# Reading a nanobody interface with a DinI family protein

The surface this nanobody covers on its target, a DinI family protein from Photobacterium, lies where a helix runs alongside beta strands. It combines leucines and a phenylalanine with exposed backbone and polar, often acidic, side chains.

Target sequence: MRIELMLNKLNLSDVHFSKIDDEFNRRVLMNWPDANIRVRLGGGNNLTVLGGFADDKERVETLLQDMFDEADDWLYNDHDMY

Starting nanobody (VHH, 122 residues): QVQLQESGGGLVQPGGSLRLSCAASGFTFSDYAMSWVRQAPGEGREWVSAIHQFDGRTYYADSVKGRFTIARDNVKNTLYLLMDSLKSDDTAVYYCARANLYGVRESSLSIWGQGTQVTVSS

Structure prediction before any mutation:
């Protein structure tokens, strides 16, 4: 399965981009250990999911939305581990 | 230039209906989650409803669930709020807002319109 995540670059720091890249990879690889994942900056918010089972795109969409609804736990936490 | 412009507010009797619109420009509308937030006189902002860019994902505050319907038209770059069974407690300025990323919570909203006044008089 191949996943490409585009993040809106407006007001997105390099630190926040790195945290998002790490957290998205962590959550996706827990469910799809062989997934090929690419996170990049762009002019908008886009998700592409290729391959996998028929409902895998919806499952990745749910994962991504849940991840950002939980952002206080991993994105805006000043106590992140190295 | 990113802009959100609300319209469709007005004076309505209790039990009435109203449709709010939010015209979006300066960004790829279909790539963003959108929300309605309201503010009554002398109160803080209250998150009302959200619609995600992912198909079929809509969210409502308990106070409006079953009475309000959020919708979007990605061809016209327009967000809607259909308000039915209006009550005096629904009197507020209604704001259209855009999320910056993939969250729908109020803390994820970064671009705001000027608001449109809704008044429910009894």
């Amino acid at each position: 399965m191949r996943i490409e995540l585009m993040l809106n670059k407006l007001n997105l720091s390099d630190v926040h981009f790195s945290k998002i890249d790490d957290e998205f990879n962590r959550r996706v690889l827990m469910n799809w250990p062989d997934a090929n994942i690419r996170v990049r900056l762009g002019g908008g918010n886009n998700l592409t999911v290729l391959g996998g089972f028929a409902d895998d795109k919806e499952r990745v969409e749910t994962l991504l939305q849940d991840m950002f609804d939980e952002a206080d736990d991993w994105l805006y936490n000043d106590h992140d581990m190295y | 230039q990113v802009q959100l412009q609300e319209s469709g507010g007005g004076l309505v009797q209790p039990g009435g209906s109203l449709r709010l619109s939010c015209a979006a420009s300066g960004f790829t509308f279909s790539d963003y989650a959108m929300s309605w937030v309201r503010q009554a006189p002398g109160e803080g902002r209250e998150w009302v409803s959200a619609i995600h860019q992912f198909d079929g994902r809509t969210y409502y505050a308990d106070s409006v669930k079953g009475r309000f319907t959020i919708a979007r038209d990605n061809v016209k770059n327009t967000l809607y709020l259909l308000m039915d069974s209006l009550k005096s407690d629904d009197t507020a300025v209604y704001y259209c807002a855009r999320a910056n990323l993939y969250g729908v919570r109020e803390s994820s909203l970064s671009i705001w319109g000027q608001g449109t006044q809704v008044t429910v008089s009894s």

All structures and outcomes here are computed predictions, and no binding has been measured. Numbering is sequential along each chain and follows no antibody scheme. Each round changes the nanobody and compares it with the working design, the best so far. Residues belong to the nanobody unless assigned to the target.

## Round 1: Q53R/L101I/Y102F

Q53 in CDR2 grazes target N45. In CDR3, L101 rests on target L7 and F68, while Y102 nestles among target L5, L7, N45, L64 and F68 and hydrogen-bonds to the target backbone at M6 and N46. Is the predicted effect of Q53R/L101I/Y102F on affinity enhancing, neutral or detrimental?

Result: Strongly detrimental, so the starting design stays. The variant cannot be placed reliably on the target. Phenylalanine lacks tyrosine's hydrogen-bonding hydroxyl, a plausible cost, though the other changes may contribute.

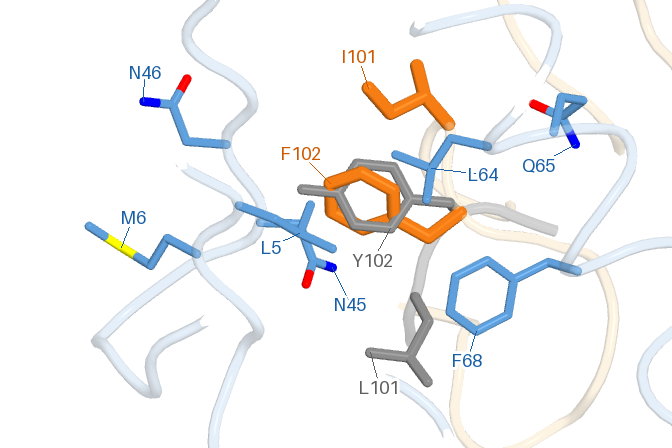
Y102F and L101I, with old side chains in gray, new ones in orange, and target residues including M6, N46 and F68 in blue. Throughout, dashed lines are the polar contacts of just the one model drawn; the discussion ignores those that don't recur across predictions.

## Round 2: R57Y/V104H

R57 in CDR2 hydrogen-bonds to T62 and Q65 on the target helix, and V104 in CDR3 brushes target D69. Hypothetically, would R57Y/V104H make the nanobody worse at binding or better?

Result: Much worse, by prediction, and the pair is dropped. No dependable binding arrangement emerges. A rigid ring may be unable to reproduce arginine's long, flexible reach.

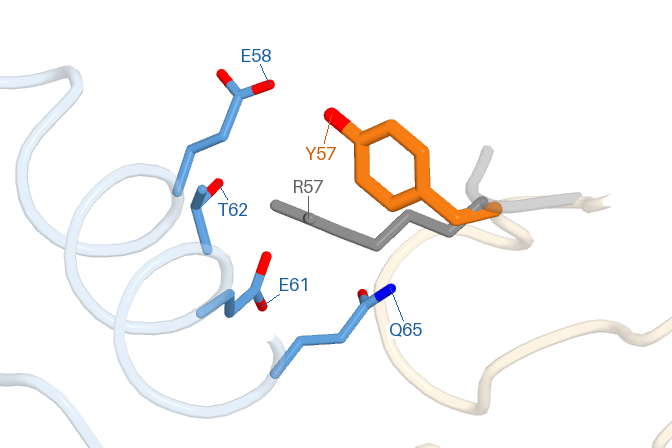
R57Y laid onto the working design's pose, near target E58, E61, T62 and Q65.

## Round 3: R57K/N100S

R57 bonds to target T62 and Q65, while the side chain of N100 in CDR3 hydrogen-bonds to the target's N8 and L10 backbone. Is the R57K/N100S variant predicted to be a stronger binder?

Result: No, far weaker, and it is set aside with its position uncertain. Lysine keeps the charge but lacks arginine's broad hydrogen-bonding tip, and serine is shorter than asparagine, so either might miss its partners.

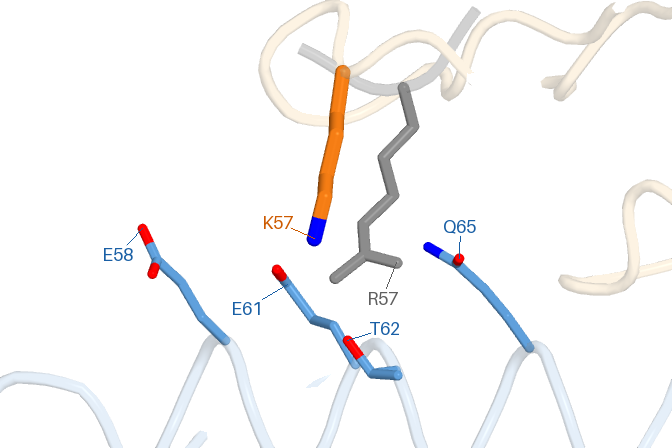
R57K beside target E58, E61, T62 and Q65.

## Round 4: Y32A/R57H

Y32 in CDR1 hydrogen-bonds to the backbone of target G43, and R57 reaches target T62 and Q65. Does Y32A/R57H leave the computed affinity intact?

Result: No, it drops, and the starting design remains. The new contacts are unresolved. Alanine cannot make tyrosine's hydrogen bond, and histidine may be too short to stand in for arginine.

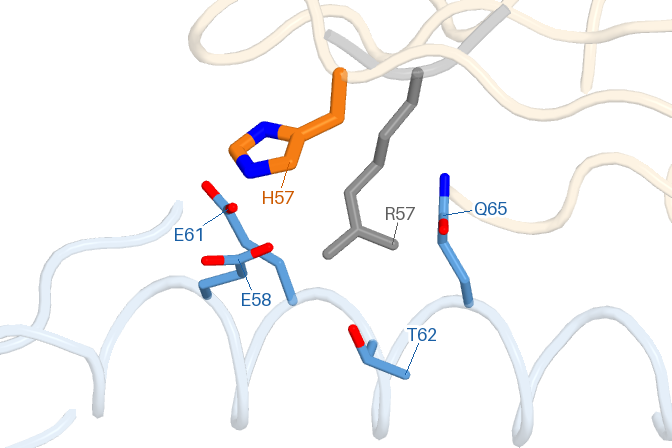
R57H with target E58, E61, T62 and Q65.

## Round 5: L101Y/R105K

L101 lies against target L7 and F68, its backbone bonded to target N45. R105, also in CDR3, leans on target D69 and bonds to that residue's backbone. Does L101Y/R105K help or hurt predicted binding?

Result: It helps, and the variant becomes the working design. Y101 keeps leucine's contacts and adds target L12, while K105 stays against target D69, bonding through its own backbone. Elsewhere, R57 gains a salt bridge to target E61, V104 meets target Q65, and S108 bonds to the backbone of target F68. F54 loses target L64, and N100 its bonds to target N8 and L10. The larger ring probably covers the hydrophobic patch better, but neither change is tested alone.

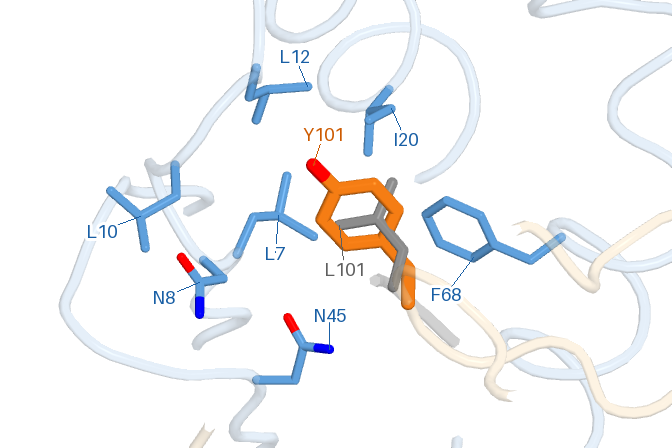
L101Y among target residues including L7, N8, L12 and F68.

## Round 6: H52E/Y102I/K105T

H52 in CDR2 rests on target Q65, Y102 sits between the target's strands and helix, and K105 contacts target D69. How would you classify the modelled effect of H52E/Y102I/K105T on affinity: enhancing, neutral or detrimental?

Result: Severely detrimental, and nothing is kept. No convincing complex is predicted. Isoleucine cannot supply tyrosine's bonds to the strands, and glutamate may be repelled by the acidic helix.

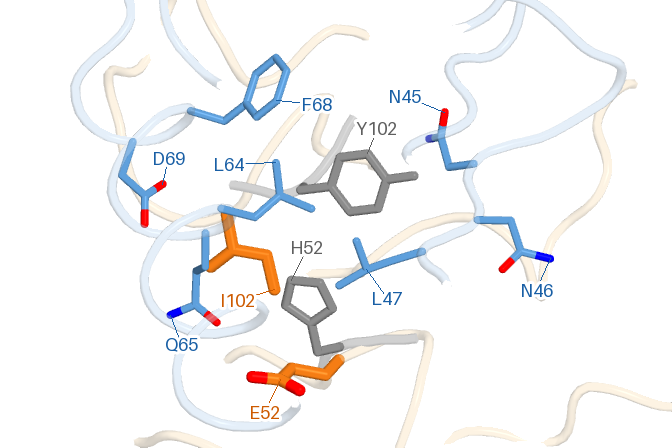
Y102I and H52E overlaid on the working design's pose, near target N46, L64, Q65 and F68.

## Round 7: D31G/K105H

D31 in CDR1 skims target G44 and N45. K105 lies against target D69 and bonds to it through the nanobody backbone. Would D31G/K105H be expected to make binding worse or better?

Result: Far worse, so both changes are discarded. The nanobody's placement is unclear, and the old contacts offer little explanation. Glycine might loosen CDR1, or a mostly neutral histidine might suit the acidic surroundings less well than lysine or arginine.

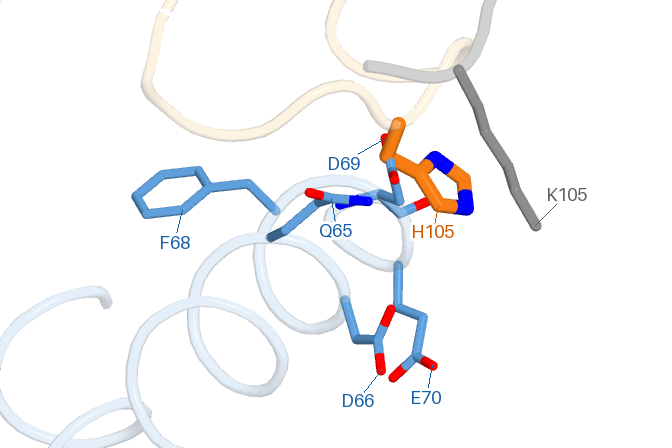
K105H superimposed on the working design's pose, near target D66, F68, D69 and E70.

## Round 8: Y102I/V104A

Y102 touches target L5, N45, L64 and F68 and bonds to the target's strand backbone. V104 now rests on target Q65, its backbone bonded to target D69. Is Y102I/V104A modelled as a stronger binder?

Result: No, a much weaker one, and the working design stands. The variant has no reliable fit. Both side chains shrink, which could leave gaps beneath CDR3.

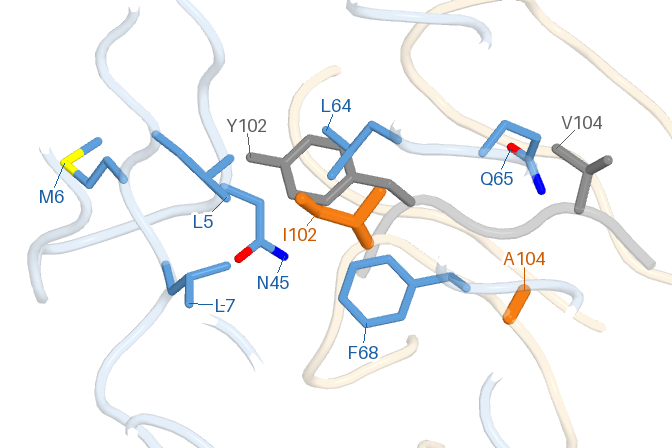
Y102I and V104A with target residues including L5, L64, Q65 and F68.

## Round 9: H52Y/Y59F/S107N

H52 and Y59 in CDR2 both lean on target Q65, and Y59 also hydrogen-bonds to it. S107 in CDR3 only grazes target D69 and D72. Does H52Y/Y59F/S107N leave predicted affinity intact?

Result: No, predicted affinity actually increases, and all three changes enter the working design. Y52 now supplies the hydrogen bond to target Q65, both rings lie on target E61 and Q65, and N107 stays peripheral. Q53 gains a bond to the backbone of target N45, F54 meets target N46, and D55 forms a salt bridge with target K57, although Y32 and R57 lose hydrogen bonds. CDR2 seems to sit better as a whole, with no single change clearly responsible.

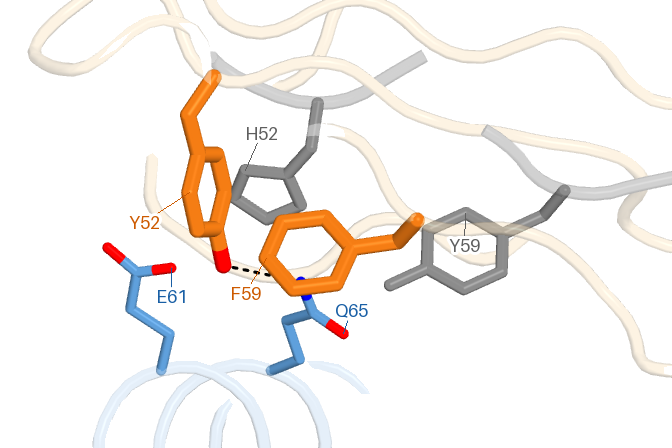
H52Y and Y59F beside target E61 and Q65.

## Round 10: R57Y/Y102W/G103R

R57 now rests on target E58 and pairs with target E61. Y102 lies between the target's strands and helix, and neighboring G103 brushes target Q65, F68 and D69. Does R57Y/Y102W/G103R help or hurt computed binding?

Result: It hurts badly and is not adopted. No trustworthy arrangement is found. Tyrosine cannot form the salt bridge, and bulkier residues at 102 and 103 may crowd the interface.

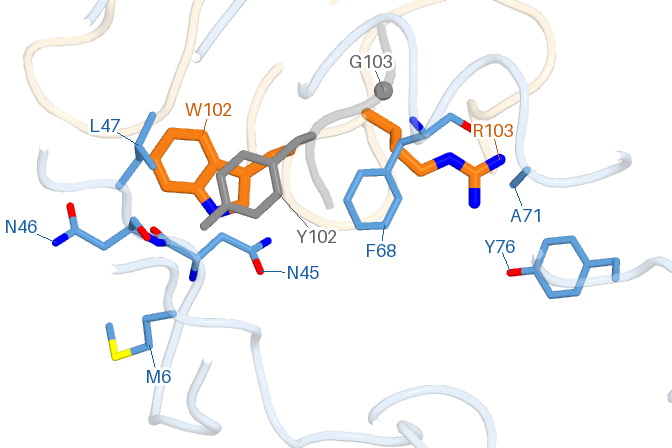
Y102W and G103R laid onto the working design's pose, near target M6, N46, F68 and Y76.

## Round 11: F59Y/Y101L

F59 lies on target E61 and Q65. Y101 now touches target L7, N8 and F68 and hydrogen-bonds to the N8 backbone. Is the predicted effect of F59Y/Y101L, which restores both starting residues, enhancing, neutral or detrimental?

Result: Strongly detrimental, so F59 and Y101 stay. The variant's contacts cannot be read with confidence. At least one of these residues apparently matters to the working design, perhaps Y101, since leucine's side chain cannot bond to the target backbone.

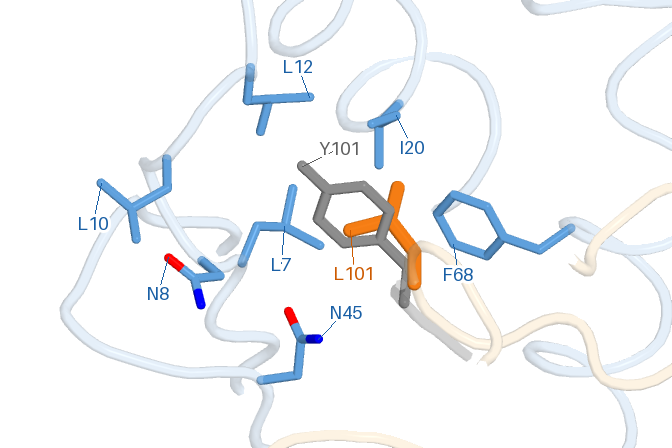
Y101L near target L7, N8, L12 and F68.

## Round 12: F59Y/Y101L/S108G

F59 contacts the target helix, and Y101 spans target L7, N8 and F68. S108 in CDR3 hydrogen-bonds to the target's D69 and F68 backbone. Hypothetically, would F59Y/Y101L/S108G make binding worse or better?

Result: Much worse in the prediction, with no settled placement, and it is dropped. The two reversions already do poorly without S108G, so glycine's own effect remains unknown.

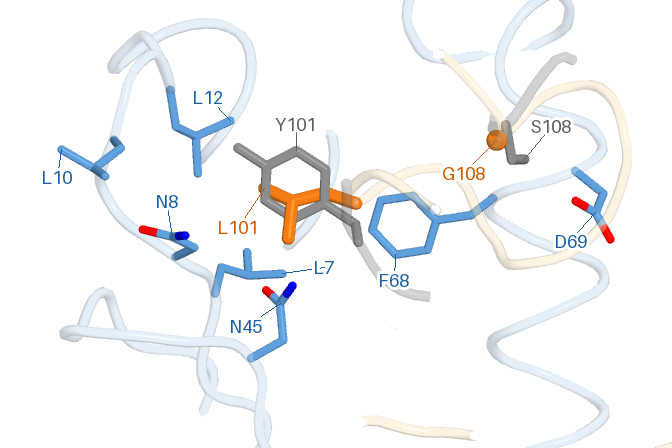
Y101L and S108G overlaid on the working design's pose, near target L7, N8, F68 and D69.

## Round 13: F59Y/Y102F/G103S

F59 touches target E61 and Q65, Y102 bonds to the backbone of target M6 and N46, and G103 skims the target helix. Is the F59Y/Y102F/G103S variant expected to be a stronger binder?

Result: No, far weaker, and it is not kept. F102 still lies against target L5, N45, L64 and F68, but its bonds to the backbone are gone. S103 meets target F68 and bonds to target D69, while Y59 has no lasting contact and Y52 and Q53 lose their hydrogen bonds. This suggests that a ring alone is insufficient at 102, though the disturbed CDR2 could also explain the loss.

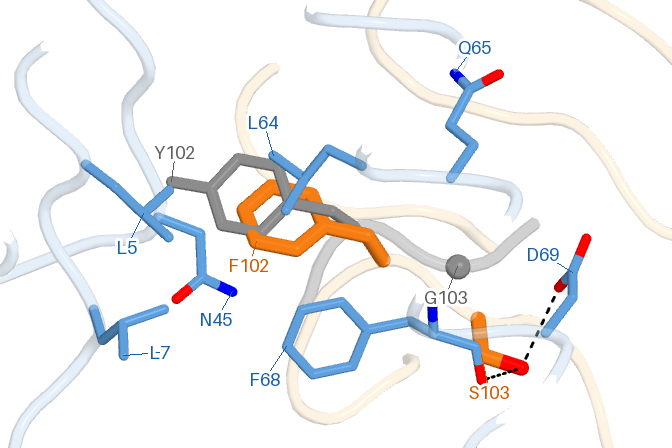
Y102F and G103S among target L5, N45, L64, F68 and D69.

## Round 14: Y52L/A99G/S108G

Y52 rests on target E61 and bonds to target Q65. A99 in CDR3 makes no consistent contact, and S108 bonds to target F68 and D69. Does Y52L/A99G/S108G leave modelled affinity intact?

Result: No, it falls sharply, and the working design is unchanged. The complex is poorly defined. Leucine and glycine lack hydrogen-bonding side chains, and the added glycines may make CDR3 too flexible.

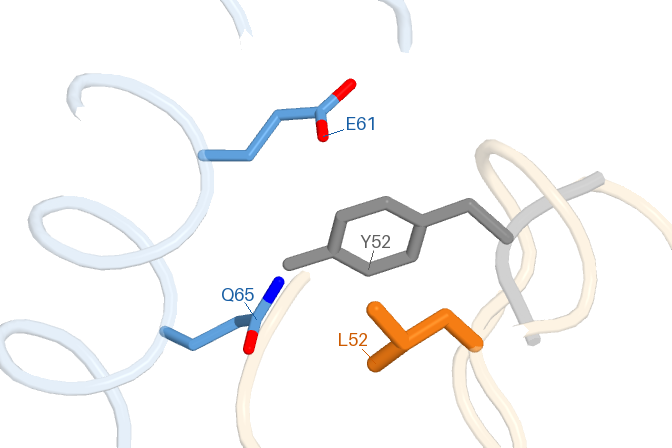
Y52L beside target E61 and Q65.

## Round 15: Q53Y/D55W/S108H

Q53 bonds to the backbone of target N45, and S108 to target F68 and D69. D55 in CDR2 pairs with target K57, close to the like charge of target E61. Does Q53Y/D55W/S108H help or hurt predicted binding?

Result: It hurts greatly and is set aside. No clear binding position emerges. Removing D55 would relieve repulsion but sacrifice the salt bridge, and rings may not fit where smaller polar groups sit.

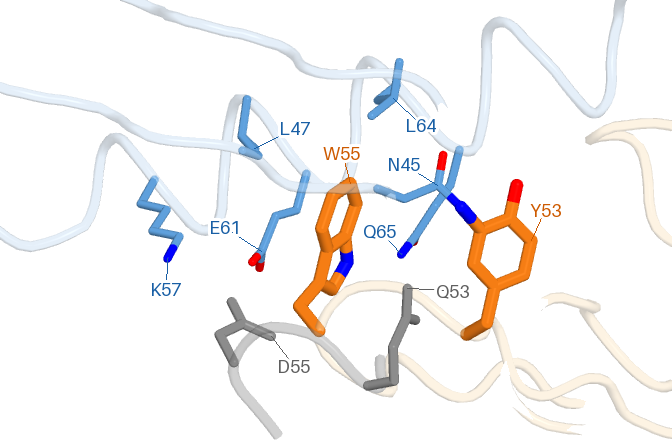
D55W and Q53Y near target N45, L47, K57 and E61.

## Round 16: Y52R/Y101L

Y52 engages target E61 and Q65, while Y101 engages target L7, N8 and F68. Would you class the computed effect of Y52R/Y101L on affinity as enhancing, neutral or detrimental?

Result: Highly detrimental, so both tyrosines remain. Arginine could in principle pair with target E61, but the prediction is too uncertain to show contacts. Every variant carrying Y101L has fared poorly, which points to that change without isolating it.

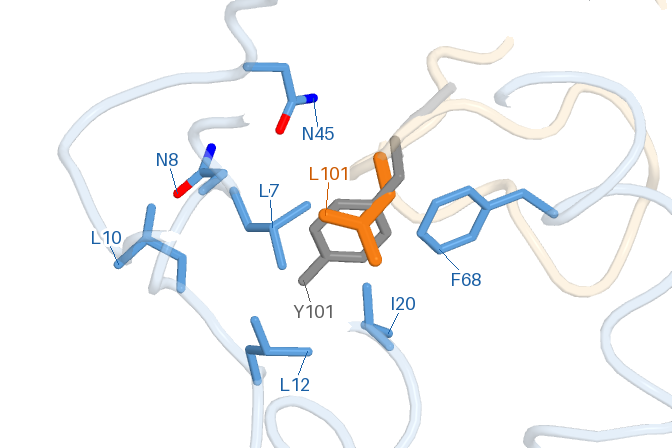
Y101L with target L7, N8, N45 and F68.

## Round 17: F59L/S108K

F59 covers target E61 and Q65, and S108 bonds to target F68 and D69 farther along the helix. Would F59L/S108K be predicted to make binding worse or better?

Result: Far worse, and neither change is retained. The nanobody shifts: L59 makes no sustained contact, K108 lies against target Y76, and Y52 leaves target E61 and Q65 to bond with target D69. Lysine may be too long for serine's place, or leucine may hold the helix less well than a ring.

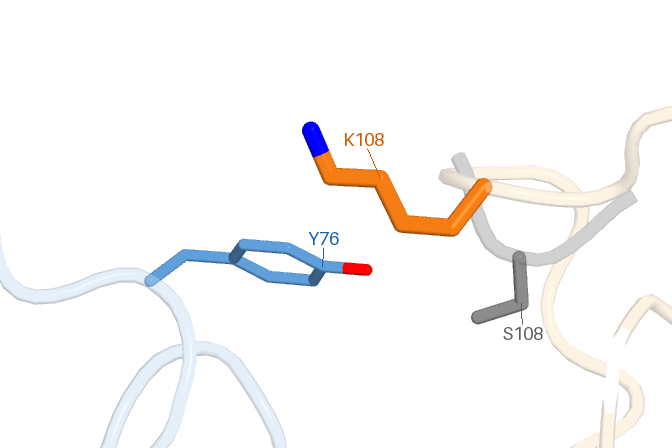
S108K near target Y76, with the working design laid onto the new pose.

## Round 18: R57L/F59R/V104L

R57 forms a salt bridge with target E61, F59 lies on target E61 and Q65, and V104 contacts target Q65 and D69. Is R57L/F59R/V104L computed to be a stronger binder?

Result: No, much weaker, and the working design holds. With no reliable placement, the cause is uncertain. Arginine at 59 may be unable to replace both the salt bridge from 57 and the ring it displaces.

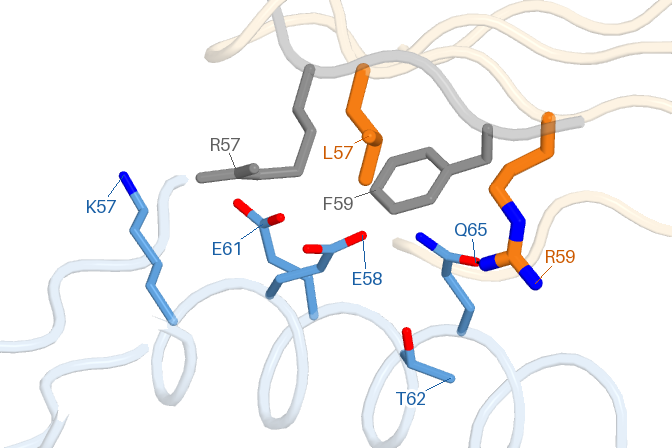
F59R and R57L near target K57, E58, E61 and Q65.

## The final design

The best design is H52Y/Y59F/L101Y/R105K/S107N, combining rounds 5 and 9. It is predicted to bind far better than the start, with moderate confidence in its modelled interface.

Final sequence: QVQLQESGGGLVQPGGSLRLSCAASGFTFSDYAMSWVRQAPGEGREWVSAIYQFDGRTFYADSVKGRFTIARDNVKNTLYLLMDSLKSDDTAVYYCARANYYGVKENSLSIWGQGTQVTVSS

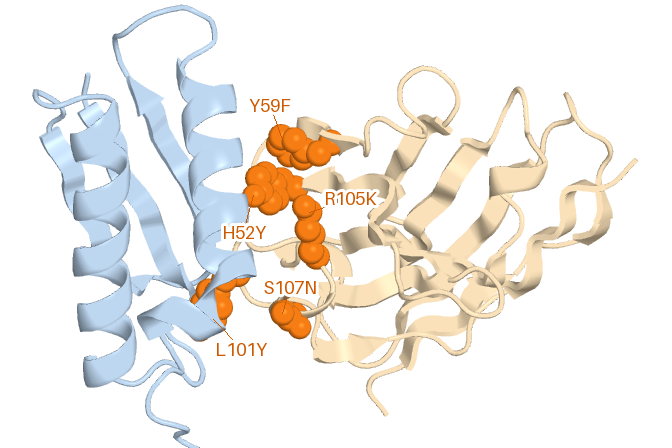
The whole final complex, with the target pale blue, the nanobody pale orange and side chains that differ from the start as orange spheres.

## What this target wants from a binder

Because every round combines changes, preferences at single positions are inferences. In CDR3, the predictions favor tyrosines at 101 and 102, whose rings cover the hydrophobic patch around target L7 and F68 while their hydroxyls can bond to exposed strand backbone. They also favor keeping G103 small, with V104, K105 and a compact, polar S108 positioned to bond with target D69.

In CDR2, they favor the aromatic pair Y52 and F59 against target E61 and Q65, with Q53 and F54 along the strand from target N45 to L47. Complementary charges complete the fit: R57 with target E61, and D55 with target K57.

The predictions disfavor combinations that replace Y102, even with another aromatic residue, return 101 to leucine, or give up Y52, R57 or F59. They likewise argue against combinations that add glycines to the loops or put bulky side chains in place of D55 and S108.